Side-chain replacements in a nanobody against a DUF1476 domain-containing protein

The binder covers a largely helical surface of a DUF1476 domain-containing protein from Rhizobiaceae, where nonpolar side chains lie among charged ones. Structures and binding outcomes throughout are computational predictions, not measurements.

Target: MTALKKRAQALENQFARQAEIQFKARVRGSKMVGRWAAYTMGLDDVEAYARTVAVKQVVEPHRLLEQLRQDFSSAGVAVSDADIDSRIHQFIEQATDEIFAGQ

Starting nanobody: QVQLVETGGGLVQAGGSLRLSCAASGNTFGVFMMGWFRQAPGKQRELVAAILDNGITGYADSVKGRFTISRDNTKGSVYLQMNSLKPEDTAVYYCAAFKETPGDNVDIYWGRGTQVTVSS

The two are predicted to dock like this:
Amino acid sequence: MTALKKRAQALENQFARQAEIQFKARVRGSKMVGRWAAYTMGLDDVEAYARTVAVKQVVEPHRLLEQLRQDFSSAGVAVSDADIDSRIHQFIEQATDEIFAGQ
Amino acid sequence: QVQLVETGGGLVQAGGSLRLSCAASGNTFGVFMMGWFRQAPGKQRELVAAILDNGITGYADSVKGRFTISRDNTKGSVYLQMNSLKPEDTAVYYCAAFKETPGDNVDIYWGRGTQVTVSS
């Protein structure tokens, strides 16, 4: 394997590792958000709800706040957009820090 | 611990279709989400589509309306139907499984990938 090909492979491996860390942090943080939301709404299956929040954040992060607002409204629970946004940022940042510290 | 094998990649003309398959085996207990990622040369690996164990799906904006993720729980297989393919869809496509582990952790298992090349 030539030196150029080895360097190209190393860069590809770095991107794969970065993606793995990023998505681990986003899933972990989104589950924290989901648990908070599920407890606030009084849902029975907290972990099932947290998983749906995780998939939403990972695939459509720009729509997560809207989804949570709709779910709170449907449950008859008043939570402001500002509070929802604050929780999303708090938990994603916390999860990111925890993943990096565990490296 | 989880093994993933992708098939179905290849060369196709723009506007064409391909169907990717991913077979999962090994210790799949705790796998709650599976998905397809793609990586073009020199670019970061990006999520394309994901499916939860209860069937809820999500798609990246760049593929919505063209790609469909599905699964066969009986076989433990996940599929990606790719229609209306464009040259910018050219990438190595990876199947991934997200597994819950103790301590509120998530492990990600990757397949080896399958090349998709869309020619103009």

Numbering is sequential along each chain, not by an antibody scheme. Initially, the binder's CDR3 loop lies against target Glu20, Phe23, Lys24 and Val27 and reaches the basic residues Arg28, Lys31, Arg35 and Arg51. CDR1 and CDR2 meet the helix bearing target Arg51 and Val55, while the framework covers target Phe15, Phe23, Val58 and Val59. Each step changes one binder residue in the template, the best design so far.

Step 1. Glu100 to Arg replaces a CDR3 residue that forms salt bridges with target Lys31 and Arg51. The resulting binder is predicted to underperform the template by far. Arg100 only grazes Arg51, and the salt bridges are gone. A positive charge is probably repelled by this basic patch, and Glu100 stays.

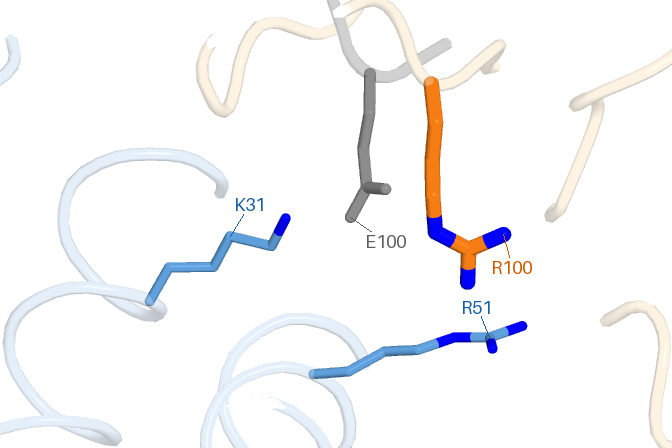
Glu100 (gray, old side chain) to Arg (orange, new side chain), with target Lys31 and Arg51 (blue). These views use one predicted model apiece and draw its polar contacts as dashes; the discussion ignores those that don't recur across predictions.

Step 2. Gly58 to Val adds a side chain in CDR2, where the glycine just brushes target Val59. The variant is modelled as a much looser binder than the template. No reliable pose emerges, so contacts offer no explanation, though a branched nonpolar group may fit poorly here. The replacement is dropped.

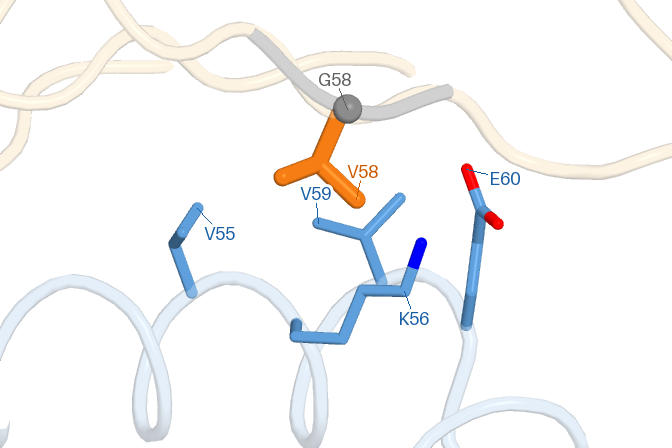
Gly58 to Val, laid onto the template's pose, with target Val55, Lys56, Val59 and Glu60.

Step 3. Val106 to Phe enlarges a CDR3 residue resting on target Val27. This is a predicted downgrade to binding. Phe106 reaches both Lys24 and Val27, but binder Phe98 loses Val27, Glu100 loses its salt bridge to Lys31, and Gln44 leaves target Phe15. The extra bulk seems to displace neighboring contacts, and Val106 is retained.

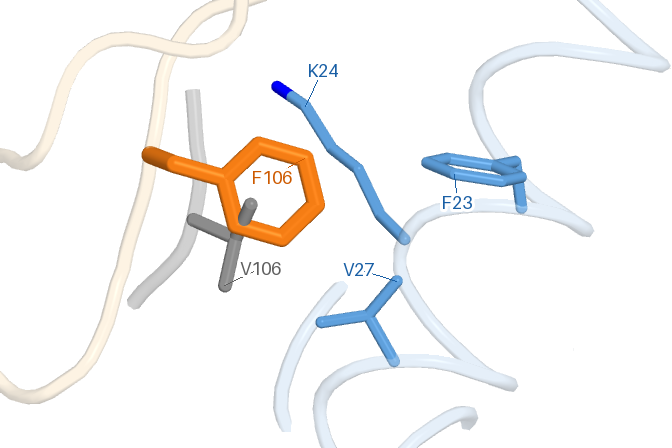
Val106 to Phe, with target Phe23, Lys24 and Val27.

Step 4. Gly103 to Tyr alters a CDR3 residue whose backbone hydrogen-bonds to target Arg28. Predicted affinity falls. The hydrogen bond survives and the ring finds no partner, so the contacts do not account for the decline. The loop may need glycine's conformational freedom, and the template is unchanged.

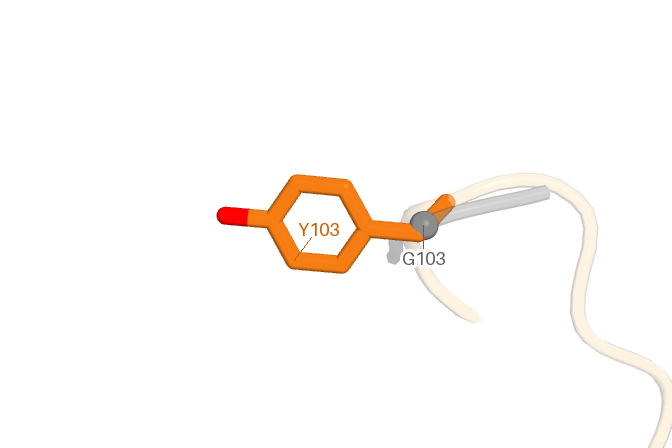
Gly103 to Tyr, with no target residue close enough to be drawn.

Step 5. Ile108 to Asp puts a charge at a CDR3 position that lies against target Glu20, Phe23 and Lys24. The replacement is computed to be strongly affinity-reducing and is discarded. The binder can no longer be placed with confidence. A carboxylate would plausibly remove nonpolar contact while approaching the like charge of Glu20.

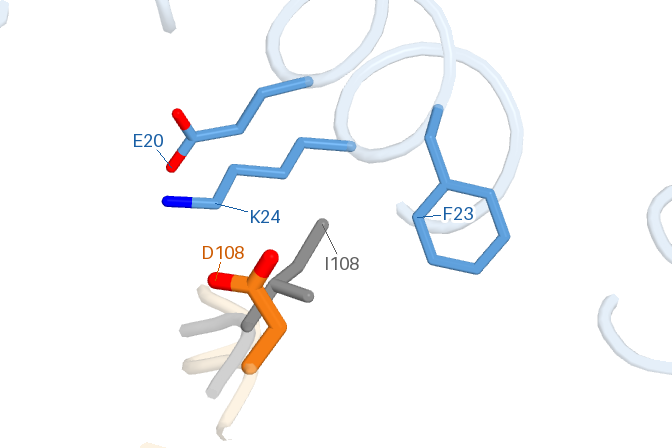
Ile108 to Asp, with target Glu20, Phe23 and Lys24.

Step 6. Ile108 to Leu moves the branch point of the same side chain, which contacts target Glu20, Phe23 and Lys24. Versus the template, this variant is predicted to be the stronger binder. Leu108 keeps only Glu20, but binder Trp110 now settles against target Ala19. Leucine may preserve nonpolar character while letting its neighbor fit better. This design becomes the template.

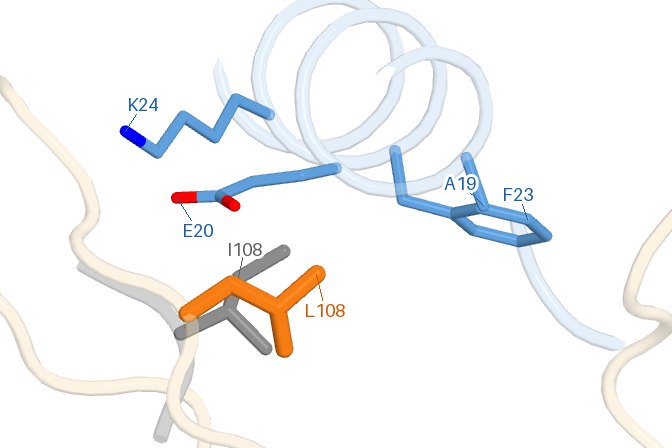
Ile108 to Leu, with target Ala19, Glu20, Phe23 and Lys24.

Step 7. Glu100 to Trp exchanges the salt-bridge partner of target Lys31 and Arg51 for a large aromatic residue. The variant is expected to fall far short of the template and is set aside. Trp100 leans on Val27 and Lys31, and binder Asp104 pairs with Lys31, but binder Phe32 loses Arg51 and framework contacts with target Ala16 and His62 disappear. Packing apparently cannot substitute for a negative charge here.

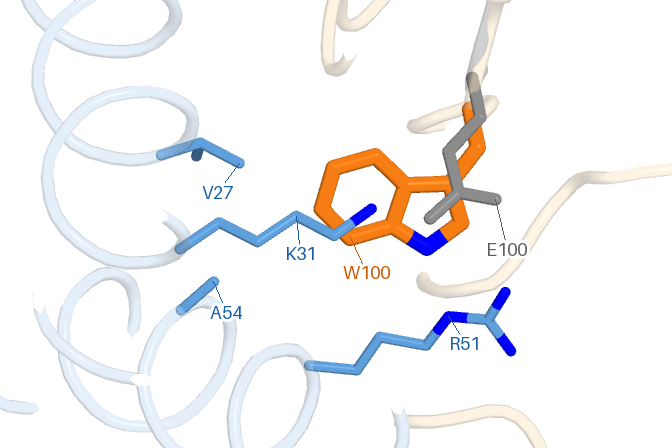
Glu100 to Trp, with target Val27, Lys31, Arg51 and Ala54.

Step 8. Asp107 to Tyr changes a CDR3 residue in marginal contact with target Lys24. The model yields a much looser binder. Tyr107 is equally peripheral, while binder Asn105 loses its hydrogen bond to target Arg28. The aspartate may support the loop's shape or complement the basic surface nearby, and it is kept.

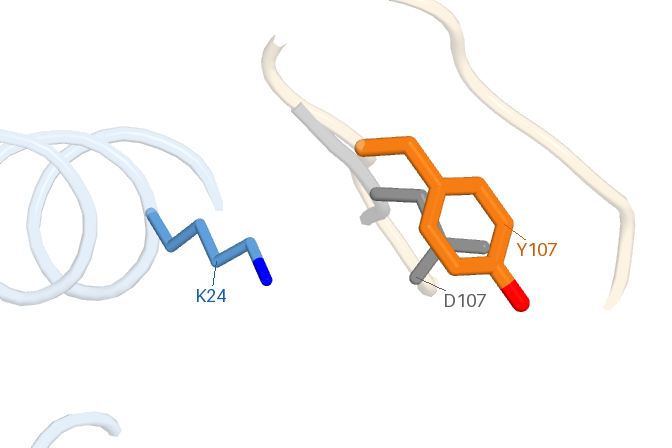
Asp107 to Tyr, with target Lys24.

Step 9. Val106 to Leu lengthens the side chain lying on target Val27. The change is a computed downgrade to binding and is not adopted. Leu106 still meets Val27, but the Asn105 hydrogen bond to target Arg28 and framework packing on target Phe15 and Ala16 are lost. As with phenylalanine, a larger residue appears to shift the binder's seating.

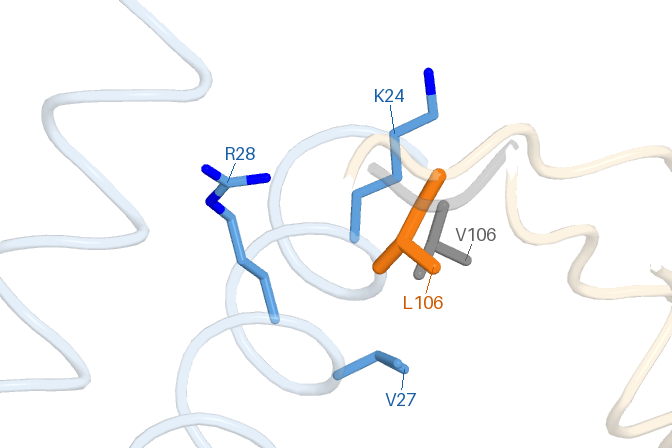
Val106 to Leu, with target Lys24, Val27 and Arg28.

Step 10. Leu108 to His introduces a polar ring where leucine rests against target Glu20. Modelled affinity drops sharply, and no dependable pose is found. Together with the aspartate result, this suggests that the position needs an aliphatic side chain despite its charged neighbors. Leu108 remains.

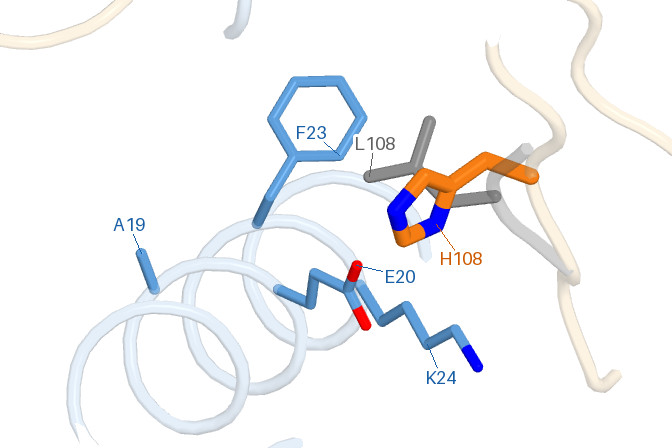
Leu108 to His, with target Ala19, Glu20, Phe23 and Lys24.

Step 11. Phe29 to Ser removes a CDR1 ring that has no persistent contact with the target. The replacement is predicted to be affinity-enhancing and joins the template. Ser29 makes no steady contact either, although binder Leu108 now packs against target Lys24. The effect is presumably indirect, and the contacts leave its mechanism unclear.

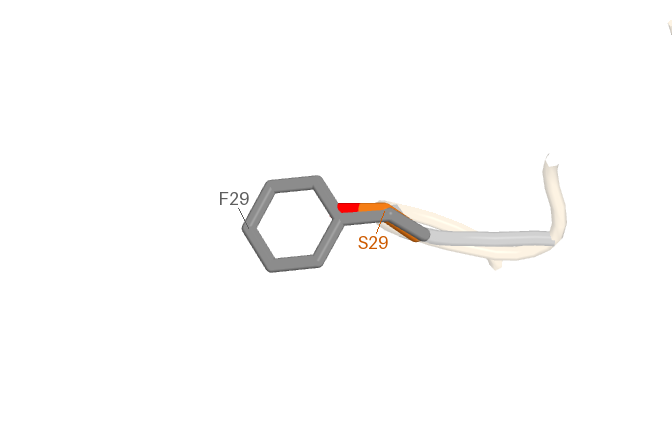
Phe29 to Ser, with no target residue close enough to be drawn.

Step 12. Gly103 to Arg adds a long, basic side chain where the template only skims target Arg28. This variant is probably the weaker binder in the prediction, and glycine stays. Arg103 makes the same faint contact. Charge repulsion is possible, but the setback with tyrosine points more generally to a preference for glycine.

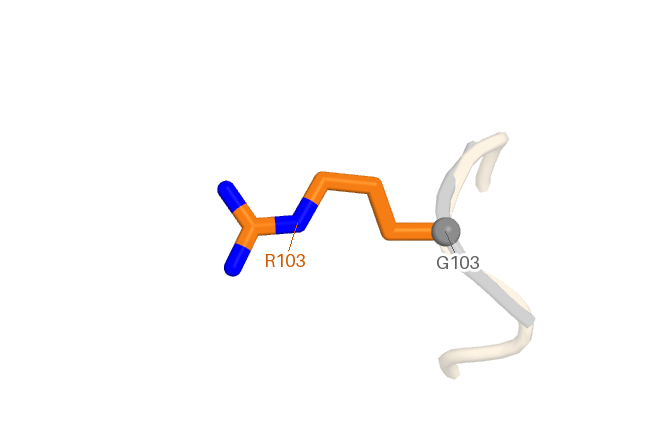
Gly103 to Arg, with no target residue close enough to be drawn.

Step 13. Leu52 to Met changes a CDR2 residue seated on target Arg51, Thr52 and Val55. The new binder is predicted to underperform the template. Met52 keeps these partners, but binder Trp110 loses contact with target Glu20. The more flexible methionine may hold the binder less firmly, so Leu52 is retained.

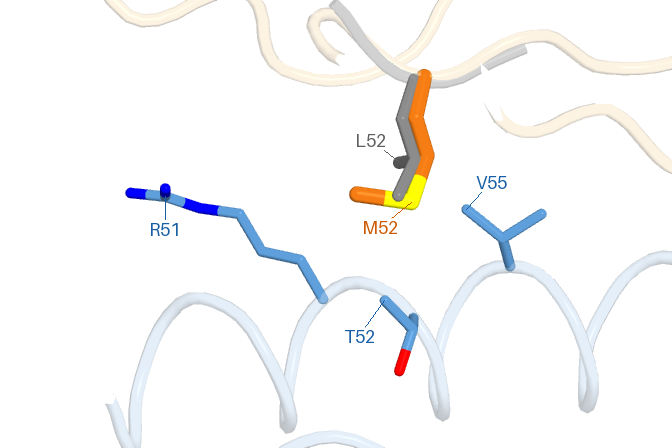
Leu52 to Met, with target Arg51, Thr52 and Val55.

Step 14. Asn105 to Leu removes a CDR3 amide at a position hydrogen-bonded to target Arg28. The variant is modelled as about as tight a binder as the template. Leu105 scarcely reaches Arg28, while binder Phe32 gains packing on target Val27 and Gln44 a hydrogen bond to target Gln18. These changes may offset one another, and Asn105 is kept.

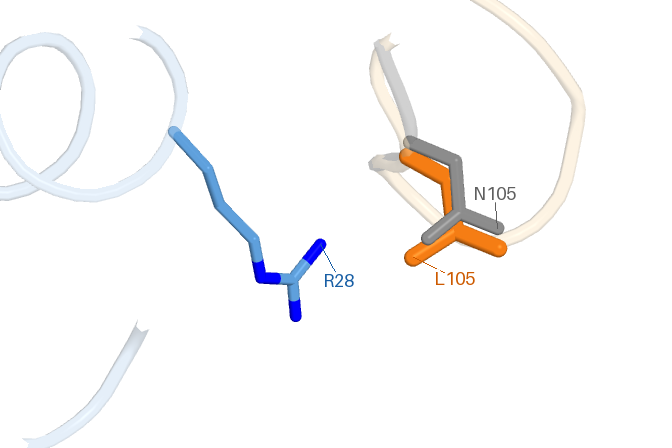
Asn105 to Leu, with target Arg28.

Step 15. Gly58 to Ser adds a hydroxyl-bearing side chain where glycine lightly touches target Val55 and Val59. This is a predicted upgrade to binding and is carried forward. Ser58 packs against both valines and hydrogen-bonds to target Glu60. Binder Phe32 and Glu100 also pack on target Lys31, and Gly103 regains its backbone bond to Arg28, although Leu108 leaves Lys24. Unlike valine, serine seems small enough for the gap and can satisfy the neighboring carboxylate.

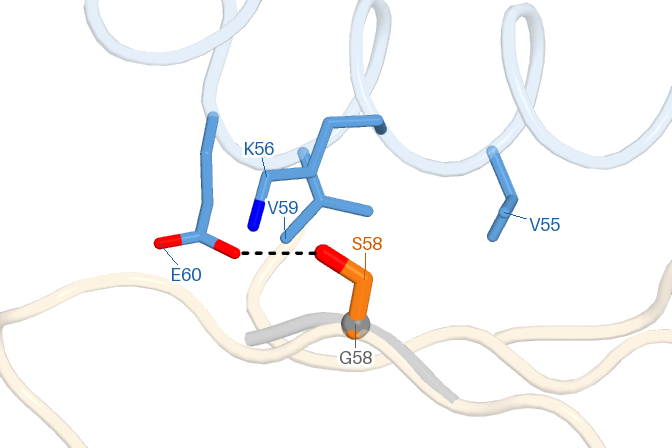
Gly58 to Ser, with target Val55, Lys56, Val59 and Glu60.

Step 16. Glu100 to Asp shortens the residue that packs on target Lys31 and forms salt bridges with Lys31 and Arg51. Predicted affinity stays about where it was. Asp100 gives up the packing but preserves the salt bridges, suggesting that charge matters more than length. The template keeps Glu100.

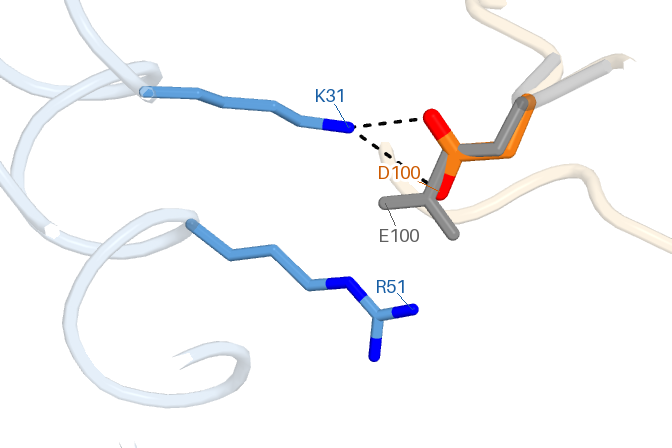
Glu100 to Asp, with target Lys31 and Arg51.

Step 17. Ile56 to Val trims a CDR2 residue that grazes target Thr52 and Val55. The replacement is computed to be roughly affinity-neutral and is not taken up. Val56 brushes only Val55, and the deleted carbon probably contributes little at this edge of the interface.

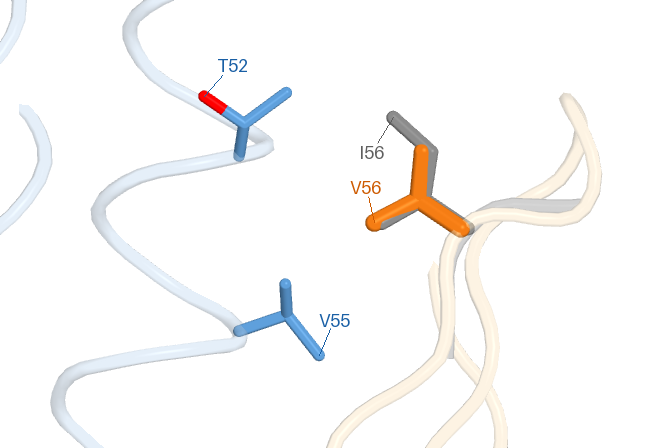
Ile56 to Val, with target Thr52 and Val55.

The best design overall combines Ile108 to Leu, Phe29 to Ser and Gly58 to Ser. Its interface is modelled with confidence, and it is predicted to bind far better than the starting nanobody.

Final nanobody: QVQLVETGGGLVQAGGSLRLSCAASGNTSGVFMMGWFRQAPGKQRELVAAILDNGITSYADSVKGRFTISRDNTKGSVYLQMNSLKPEDTAVYYCAAFKETPGDNVDLYWGRGTQVTVSS

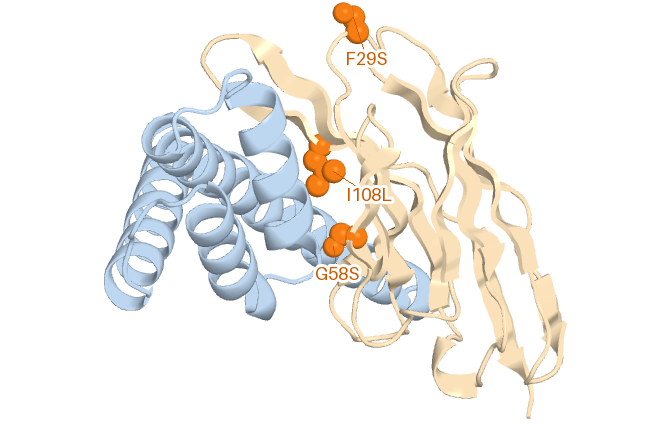
The whole final complex, with the target pale blue, the binder pale orange and the side chains that differ from the start as orange spheres.

Against this target, the predictions favor an acidic residue at binder position 100, facing target Lys31 and Arg51. They prefer compact valine at 106 against target Val27, leucine at 108 beside Glu20, leucine at 52 over Arg51, Thr52 and Val55, and small, polar serine at 58 near Val55, Val59 and Glu60. Binder Gly103, Asp107 and Ser29 are also favored, perhaps through loop shape, whereas positions 56 and 105 tolerate the replacements tried. Binder Phe37, Leu47 and Phe98 cover target Phe23, and Asp104 pairs with Arg35, though these positions are untested. The predictions argue against a basic or bulky aromatic residue at 100, extra bulk at 103 or 106, tyrosine at 107, polar groups at 108, methionine at 52 and valine at 58.